# Nanobody substitutions against a DUF4333 protein

The target is a DUF4333 domain-containing protein from *Pseudonocardia*, or possibly one domain of it.

Target sequence: MTTSHPRLRAALLLAGAAGLTLLTACGTSAPADAVEQQIVSQLGAATADCPDDLDGTVGAVLTCSATDATGSFDVTVTVTSLTGSDIAFDMERVS

Starting nanobody, numbered sequentially: QVQLVESGGGLVQAGGSLRLSCAASGFTFDVWRMEWYRQAPGKEREGVALADSNGHGTRYADSVKGRFTISRDNAKNTVYLQMNSLKPEDTAVYYCNVWVVPSPGRLTAYWGQGTQVTVSA

Structure prediction before any mutation:
Amino acid sequence: MTTSHPRLRAALLLAGAAGLTLLTACGTSAPADAVEQQIVSQLGAATADCPDDLDGTVGAVLTCSATDATGSFDVTVTVTSLTGSDIAFDMERVS
Amino acid sequence: QVQLVESGGGLVQAGGSLRLSCAASGFTFDVWRMEWYRQAPGKEREGVALADSNGHGTRYADSVKGRFTISRDNAKNTVYLQMNSLKPEDTAVYYCNVWVVPSPGRLTAYWGQGTQVTVSA
């Protein structure tokens, strides 16, 4: 059941309204490309594509697509802690 | 040590132009997205423009689209903001920003000290 995944539609609303909705110094989101590089380096992916930036909020979830020699797979990225400008997160390949 | 140093700010008349530079060091510049933010007195800091690591993916705040252009020179570890058709409401301190990966499972933001832009009527 995919009813719990309206994130892409919500992101479209925000992106369509502002274009650059990544807000103030206190409302930070980490760039998608930084998360993508972590997926490549830590999960051994050849490529990674995250559709949105990673919200700097504990519990925020981002689902990215990735590839390796065996094909394509999804990666779930979850923010686990936030200390100042430092975001900690987990990455898990969806099985 | 990650360092970001902005320059190129100043006083300019409305309708004029300025080009800001952000010199970066202490990290692998060409793999990270670079962003410009600004903060006017009494307001929250807001995003202005961003450039993906290869320089082809750019995005702009609606208030500056068509007037500002972000670019980057990976050979010089420098990101630029060309500001044309400046308006008094563009008056702010402009900051560059980068997120980098200091260790597995971590992301850290770095900010420059900022450069003042003042647009007189």
């Amino acid at each position: 059941m995919t009813t719990s995944h309206p994130r892409l539609r919500a992101a479209l609303l925000l992106a369509g309204a502002a274009g650059l909705t990544l807000l103030t110094a206190c409302g930070t989101s980490a760039p998608a490309d930084a998360v993508e590089q972590q997926i490549v380096s830590q999960l051994g992916a050849a490529t990674a594509d995250c559709p949105d930036d990673l919200d700097g909020t504990v519990g925020a979830v981002l689902t990215c697509s990735a590839t390796d020699a065996t094909g394509s797979f999804d990666v779930t990225v979850t923010v686990t802690s936030l200390t100042g400008s430092d975001i900690a997160f987990d990455m898990e390949r969806v099985s | 040590q990650v360092q970001l140093v902005e320059s190129g700010g100043g006083l300019v008349q409305a309708g004029g132009s300025l080009r800001l530079s952000c010199a970066a060091s202490g990290f692998t510049f060409d793999v990270w997205r670079m962003e410009w933010y600004r903060q006017a007195p009494g307001k929250e800091r807001e995003g202005v423009a961003l450039a993906d690591s290869n320089g082809h993916g750019t995005r702009y705040a609606d208030s500056v689209k068509g007037r500002f252009t972000i670019s980057r020179d990976n050979a010089k570890n420098t990101v630029y903001l060309q500001m044309n058709s400046l308006k008094p409401e563009d008056t702010a301190v402009y900051y560059c920003n980068v997120w980098v990966v200091p260790s597995p499972g971590r992301l850290t933001a770095y900010w420059g000290q900022g450069t003042q832009v003042t647009v007189s009527a």

All structures and binding outcomes here come from prediction rather than measurement.

## Candidate 1

Does the nanobody attach better with alanine in place of Val48, tyrosine in place of Ser53, leucine in place of Pro104 and phenylalanine in place of Arg106?

No, it is predicted to attach far less well, so the starting design remains the template, the best design so far. No reliable pose emerges. Phenylalanine cannot reproduce Arg106's salt bridge to target Asp86, but any of the substitutions could contribute.

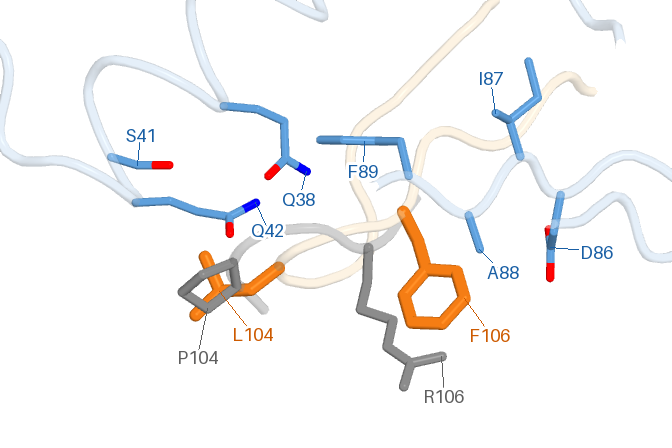
Phenylalanine replacing Arg106 and leucine replacing Pro104 (old side chains gray, new orange), with target Gln42 and Asp86 (blue). In every panel, a dashed line is a polar contact in that particular model; the description keeps to bonds found in a majority of the models.

## Candidate 2

What is the net effect of lysine in place of Arg106 and isoleucine in place of Leu107?

A large predicted loss in binding. The template's Leu107 rests against target Ala34 and Phe89 and pairs backbones with target Ile87. Isoleucine branches closer to the backbone and may disturb this arrangement, though the candidate gives no trustworthy pose to check.

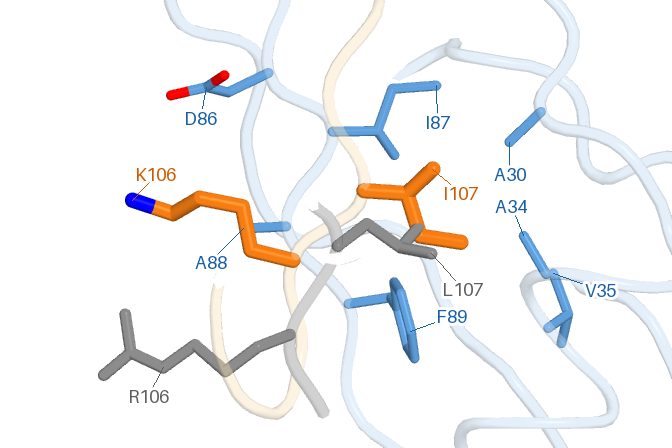
Isoleucine replacing Leu107 and lysine replacing Arg106, with target Ala34, Asp86 and Phe89.

## Candidate 3

Is binding going to be worse with glutamate in place of Asp52 and lysine in place of Thr108?

No, it is predicted to be better, and both substitutions enter the template. Glu52 still faces the like charge of target Asp33, and Lys108, like threonine, only grazes target Ser85 and Asp86, so neither explains the gain. The pose shifts, and binder Ala109 adds a backbone hydrogen bond to target Ser85, which may help.

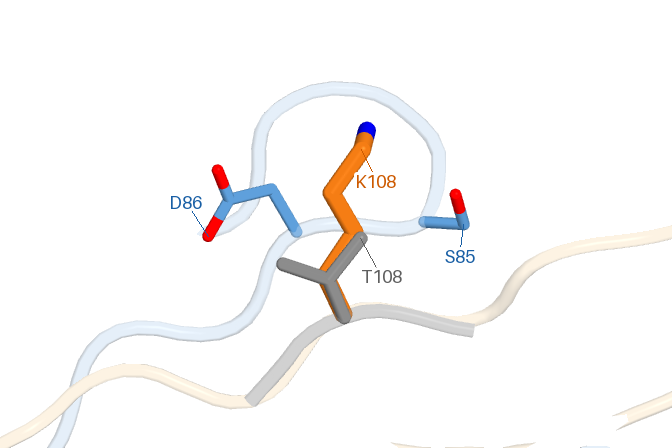
Lysine replacing Thr108, with target Ser85 and Asp86.

## Candidate 4

Does tryptophan in place of Arg106 make the nanobody attach better?

No, modelled attachment is far weaker. Tryptophan keeps the backbone hydrogen bond to target Gln38 and the contact with Ala88, and also lies against target Asp86 and Ile87. These contacts do not explain the loss, although the pose shifts, perhaps to accommodate the bulky ring.

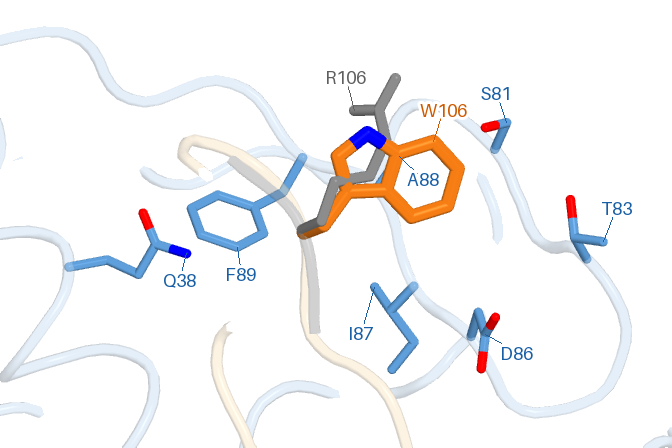
Tryptophan replacing Arg106, with the old binder overlaid on the new pose, beside target Asp86, Ile87 and Ala88.

## Candidate 5

What is the net effect of isoleucine in place of Val31, valine in place of Ser103, serine in place of Gly105 and arginine in place of Lys108?

A predicted gain in binding, making this the template. Arg108 forms a salt bridge with target Asp86, which lysine only brushes. Ser105 keeps glycine's backbone hydrogen bonds and adds packing against target Phe89. These gains may outweigh the backbone bonds to target Gln38 lost at binder positions 103 and 106.

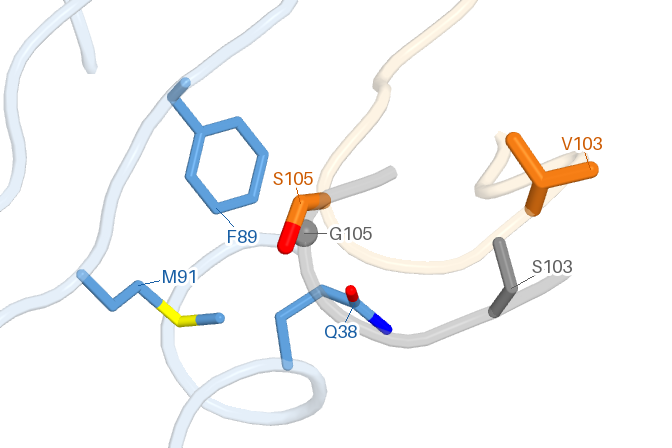
Serine replacing Gly105 and valine replacing Ser103, with target Gln38 and Phe89.

## Candidate 6

Is lysine in place of Arg108 going to weaken binding?

Yes, predicted binding is worse, so arginine stays. Lysine keeps the positive charge but loses the packing and salt bridge with target Asp86. Arginine's longer reach and broad guanidinium group probably engage that carboxylate more readily.

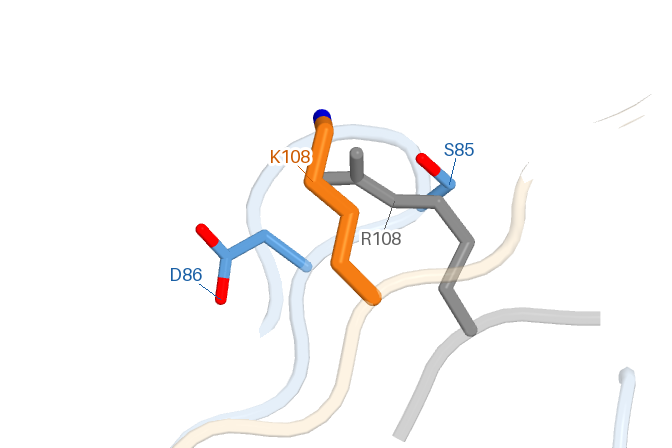
Lysine replacing Arg108, with target Ser85 and Asp86.

## Candidate 7

Does the nanobody attach better with tyrosine in place of Trp99?

No, it is expected to attach far less well. Tryptophan covers target Ser29, Ala30, Pro31 and Ile87. Tyrosine, in a shifted pose, trades the Ser29 contact for target Thr28. The contacts look similar, but the smaller ring may fill this largely nonpolar patch less completely.

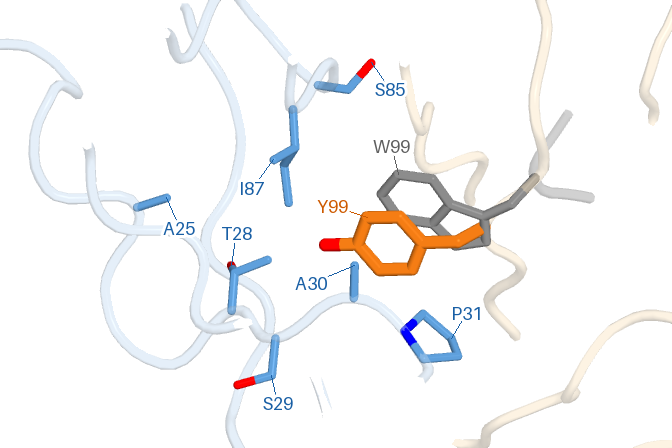
Tyrosine replacing Trp99, with target Thr28, Ser29, Pro31 and Ile87.

## Candidate 8

What is the net effect of glycine in place of Arg106 and isoleucine in place of Leu107?

A large computed loss in binding, with no dependable pose. In the template, Arg106 leans on target Asp86, and Leu107 on target Ala30, Ala34 and Phe89. Glycine may loosen this stretch of the binder's CDR3 loop, isoleucine may fit poorly, or both.

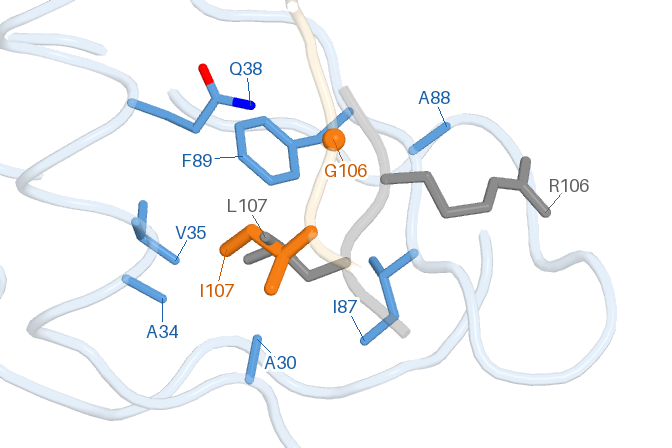
Isoleucine replacing Leu107 and glycine replacing Arg106, with target Ala30, Ala34 and Phe89.

## Candidate 9

Will binding be worse with serine in place of Val103 and tyrosine in place of Ala109?

No, it is predicted to be better, and both substitutions carry forward. Tyr109 retains the backbone bonds to target Ser85 and adds packing against target Ala25, Thr28 and Ser85. As the pose shifts, binder Tyr37, Asn97 and Trp99 gain hydrogen bonds to target Thr28, while some contacts elsewhere lapse. Binder residue 103 hardly meets the target either way, so tyrosine is the likelier contributor, though it is not tested alone.

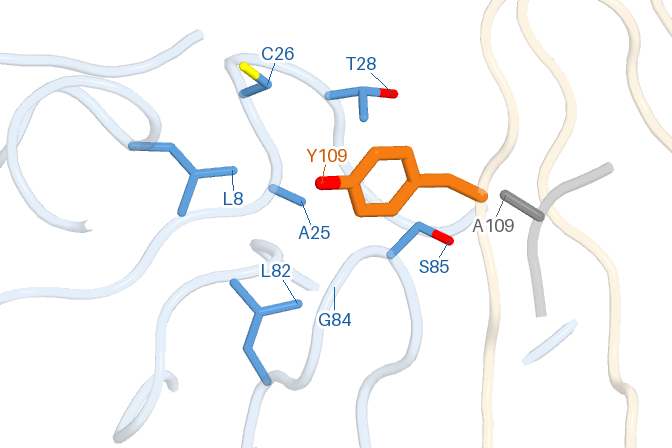
Tyrosine replacing Ala109, with target Ala25, Thr28 and Ser85.

## Candidate 10

Does attachment improve with aspartate in place of Pro104 and valine in place of Leu107?

No, predicted attachment is far poorer, and the nanobody cannot be placed with confidence. Valine may be too short for leucine's site against target Ala30, Ile87 and Phe89. Pro104 only skims the target, but its ring may help shape the binder's loop.

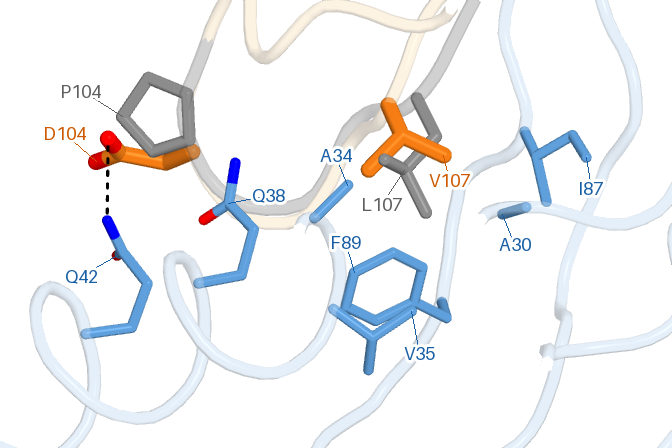
Valine replacing Leu107 and aspartate replacing Pro104, with target Gln42, Ile87 and Phe89.

## Candidate 11

What is the net effect of glutamine in place of Glu52, threonine in place of Ser53, arginine in place of Ser105 and lysine in place of Arg108?

Essentially none on predicted binding, so the template stands. Gln52 removes the like charge near target Asp33, and Arg105 reaches target Met91. Lys108 gives up the salt bridge to target Asp86 but hydrogen-bonds to Ser85. Gains and losses may cancel.

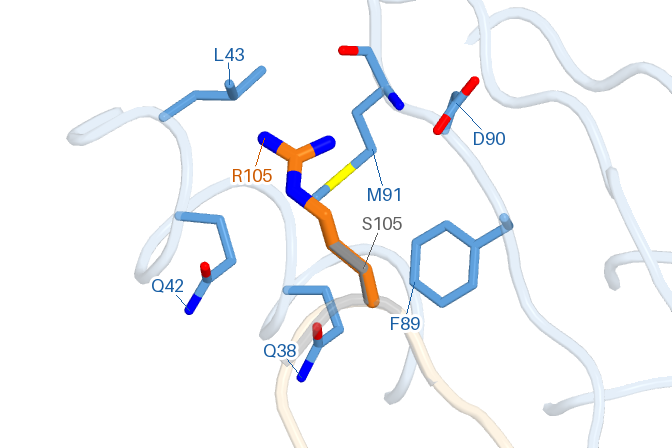
Arginine replacing Ser105, with target Gln38, Phe89 and Met91.

## Candidate 12

Is the nanobody going to bind worse with alanine in place of Ser105?

No, it is predicted to bind about equally, and the template keeps serine. The hydrogen bonds to target Gln38 and Phe89 use this residue's backbone and survive, suggesting that serine's hydroxyl adds little.

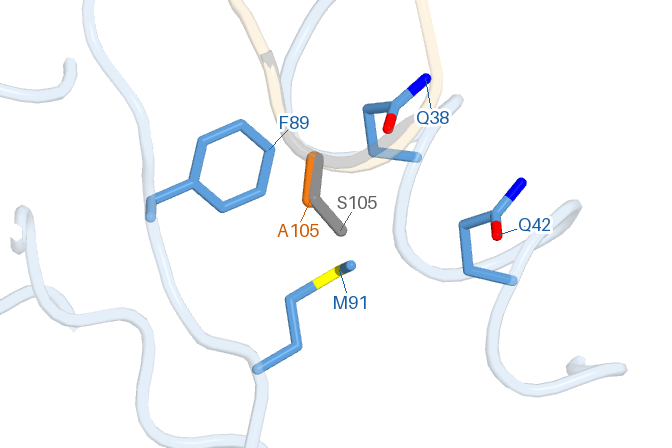
Alanine replacing Ser105, with target Gln38 and Phe89.

## Candidate 13

Does the nanobody attach better with arginine in place of Ser105 and isoleucine in place of Leu107?

No, modelled attachment is far weaker. Ile107 keeps the backbone pairing with target Ile87, but its packing moves off that residue toward target Ala34 and Val35. The pose shifts, and binder Tyr37 and Asn97 lose their hydrogen bonds to target Thr28. Since Arg105 appears tolerated in candidate 11, isoleucine is the likelier cause.

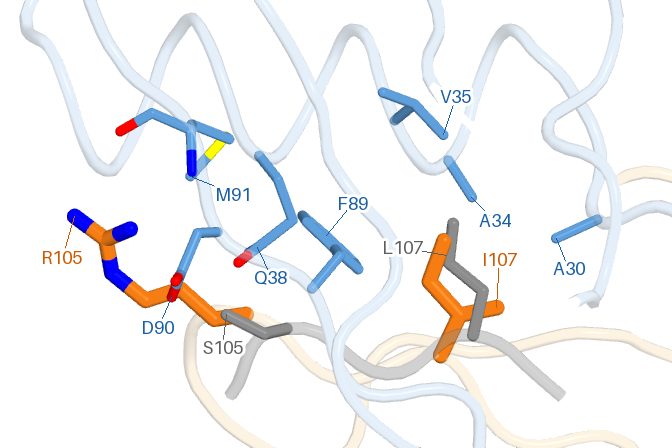
Isoleucine replacing Leu107 and arginine replacing Ser105, with target Ala34, Val35, Phe89 and Met91.

## Candidate 14

What is the net effect of glycine in place of Trp99 and tryptophan in place of Leu107?

A large predicted loss in binding, with no credible pose. Glycine removes the ring that spans target Ala25, Thr28 through Pro31, and Ile87. Tryptophan may also overcrowd leucine's site beside target Phe89.

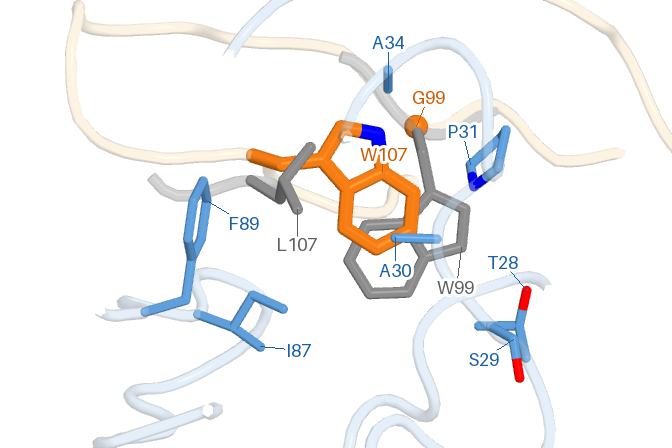
Tryptophan replacing Leu107 and glycine replacing Trp99, overlaid on the template's pose, with target Pro31, Ile87 and Phe89.

## Candidate 15

Will binding be worse with aspartate in place of both Glu52 and Ser103, threonine in place of Ser105 and leucine in place of Tyr109?

Yes, it is predicted to be far worse. Leu109 still pairs backbones with target Ser85 but lacks tyrosine's packing, and the shifted pose loses the hydrogen bonds around target Thr28. Thr105 also loses the backbone bond to target Gln38. The missing ring plausibly matters, but its share cannot be separated.

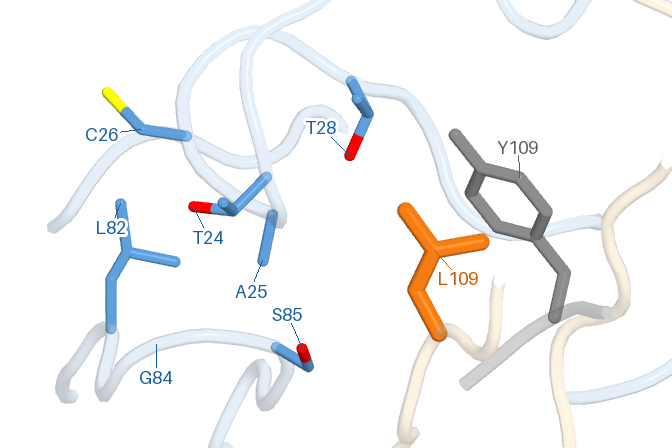
Leucine replacing Tyr109, with target Ala25, Thr28 and Ser85.

## Candidate 16

Does asparagine in place of Ser105 make the nanobody attach better?

Yes, it is predicted to attach better and becomes the template. Asn105 preserves the backbone bonds to target Gln38 and Phe89, while its side chain adds a hydrogen bond to the backbone of Phe89. The amide probably offers a reach and geometry that the other residues tried here lack.

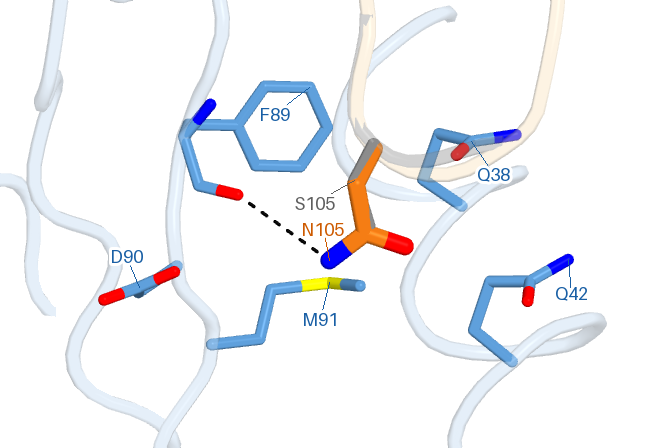
Asparagine replacing Ser105, with target Gln38 and Phe89.

## What the predictions favor

Candidate 16 is the best overall, with a confidently modelled interface and far better predicted binding than the start. It carries isoleucine in place of Val31, glutamate in place of Asp52, asparagine in place of Gly105, arginine in place of Thr108 and tyrosine in place of Ala109.

Final nanobody: QVQLVESGGGLVQAGGSLRLSCAASGFTFDIWRMEWYRQAPGKEREGVALAESNGHGTRYADSVKGRFTISRDNAKNTVYLQMNSLKPEDTAVYYCNVWVVPSPNRLRYYWGQGTQVTVSA

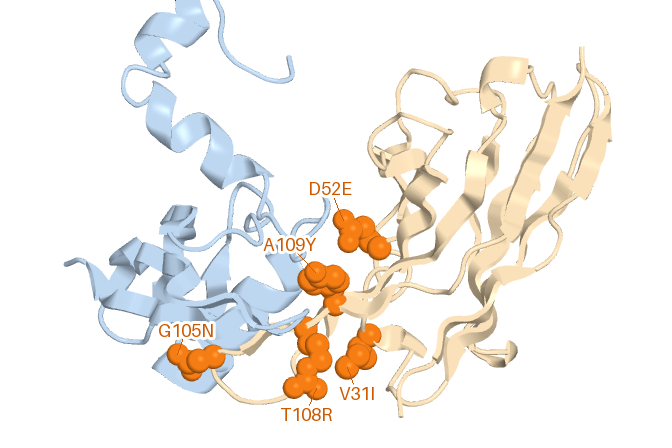
The final complex, with the target pale blue, the binder pale orange and side chains that differ from the start as orange spheres.

The predictions favor a CDR3 whose backbone at positions 105, 107 and 109 pairs with target Phe89, Ile87 and Ser85. Single substitutions support tryptophan at binder position 99 to cover the patch around target Pro31, asparagine at 105 to bond with the target's backbone, and arginine at 108 to meet target Asp86. Combined substitutions point, less directly, to leucine at binder position 107 against target Ala30 and Phe89, and to tyrosine at 109 beside target Thr28.

The predictions disfavor shrinking binder Trp99, putting tryptophan in place of Arg106, or disrupting the hydrogen bonds to target Thr28. Every candidate that replaces binder Arg106 or Leu107 fares far worse, even with chemically similar residues, so both are best retained.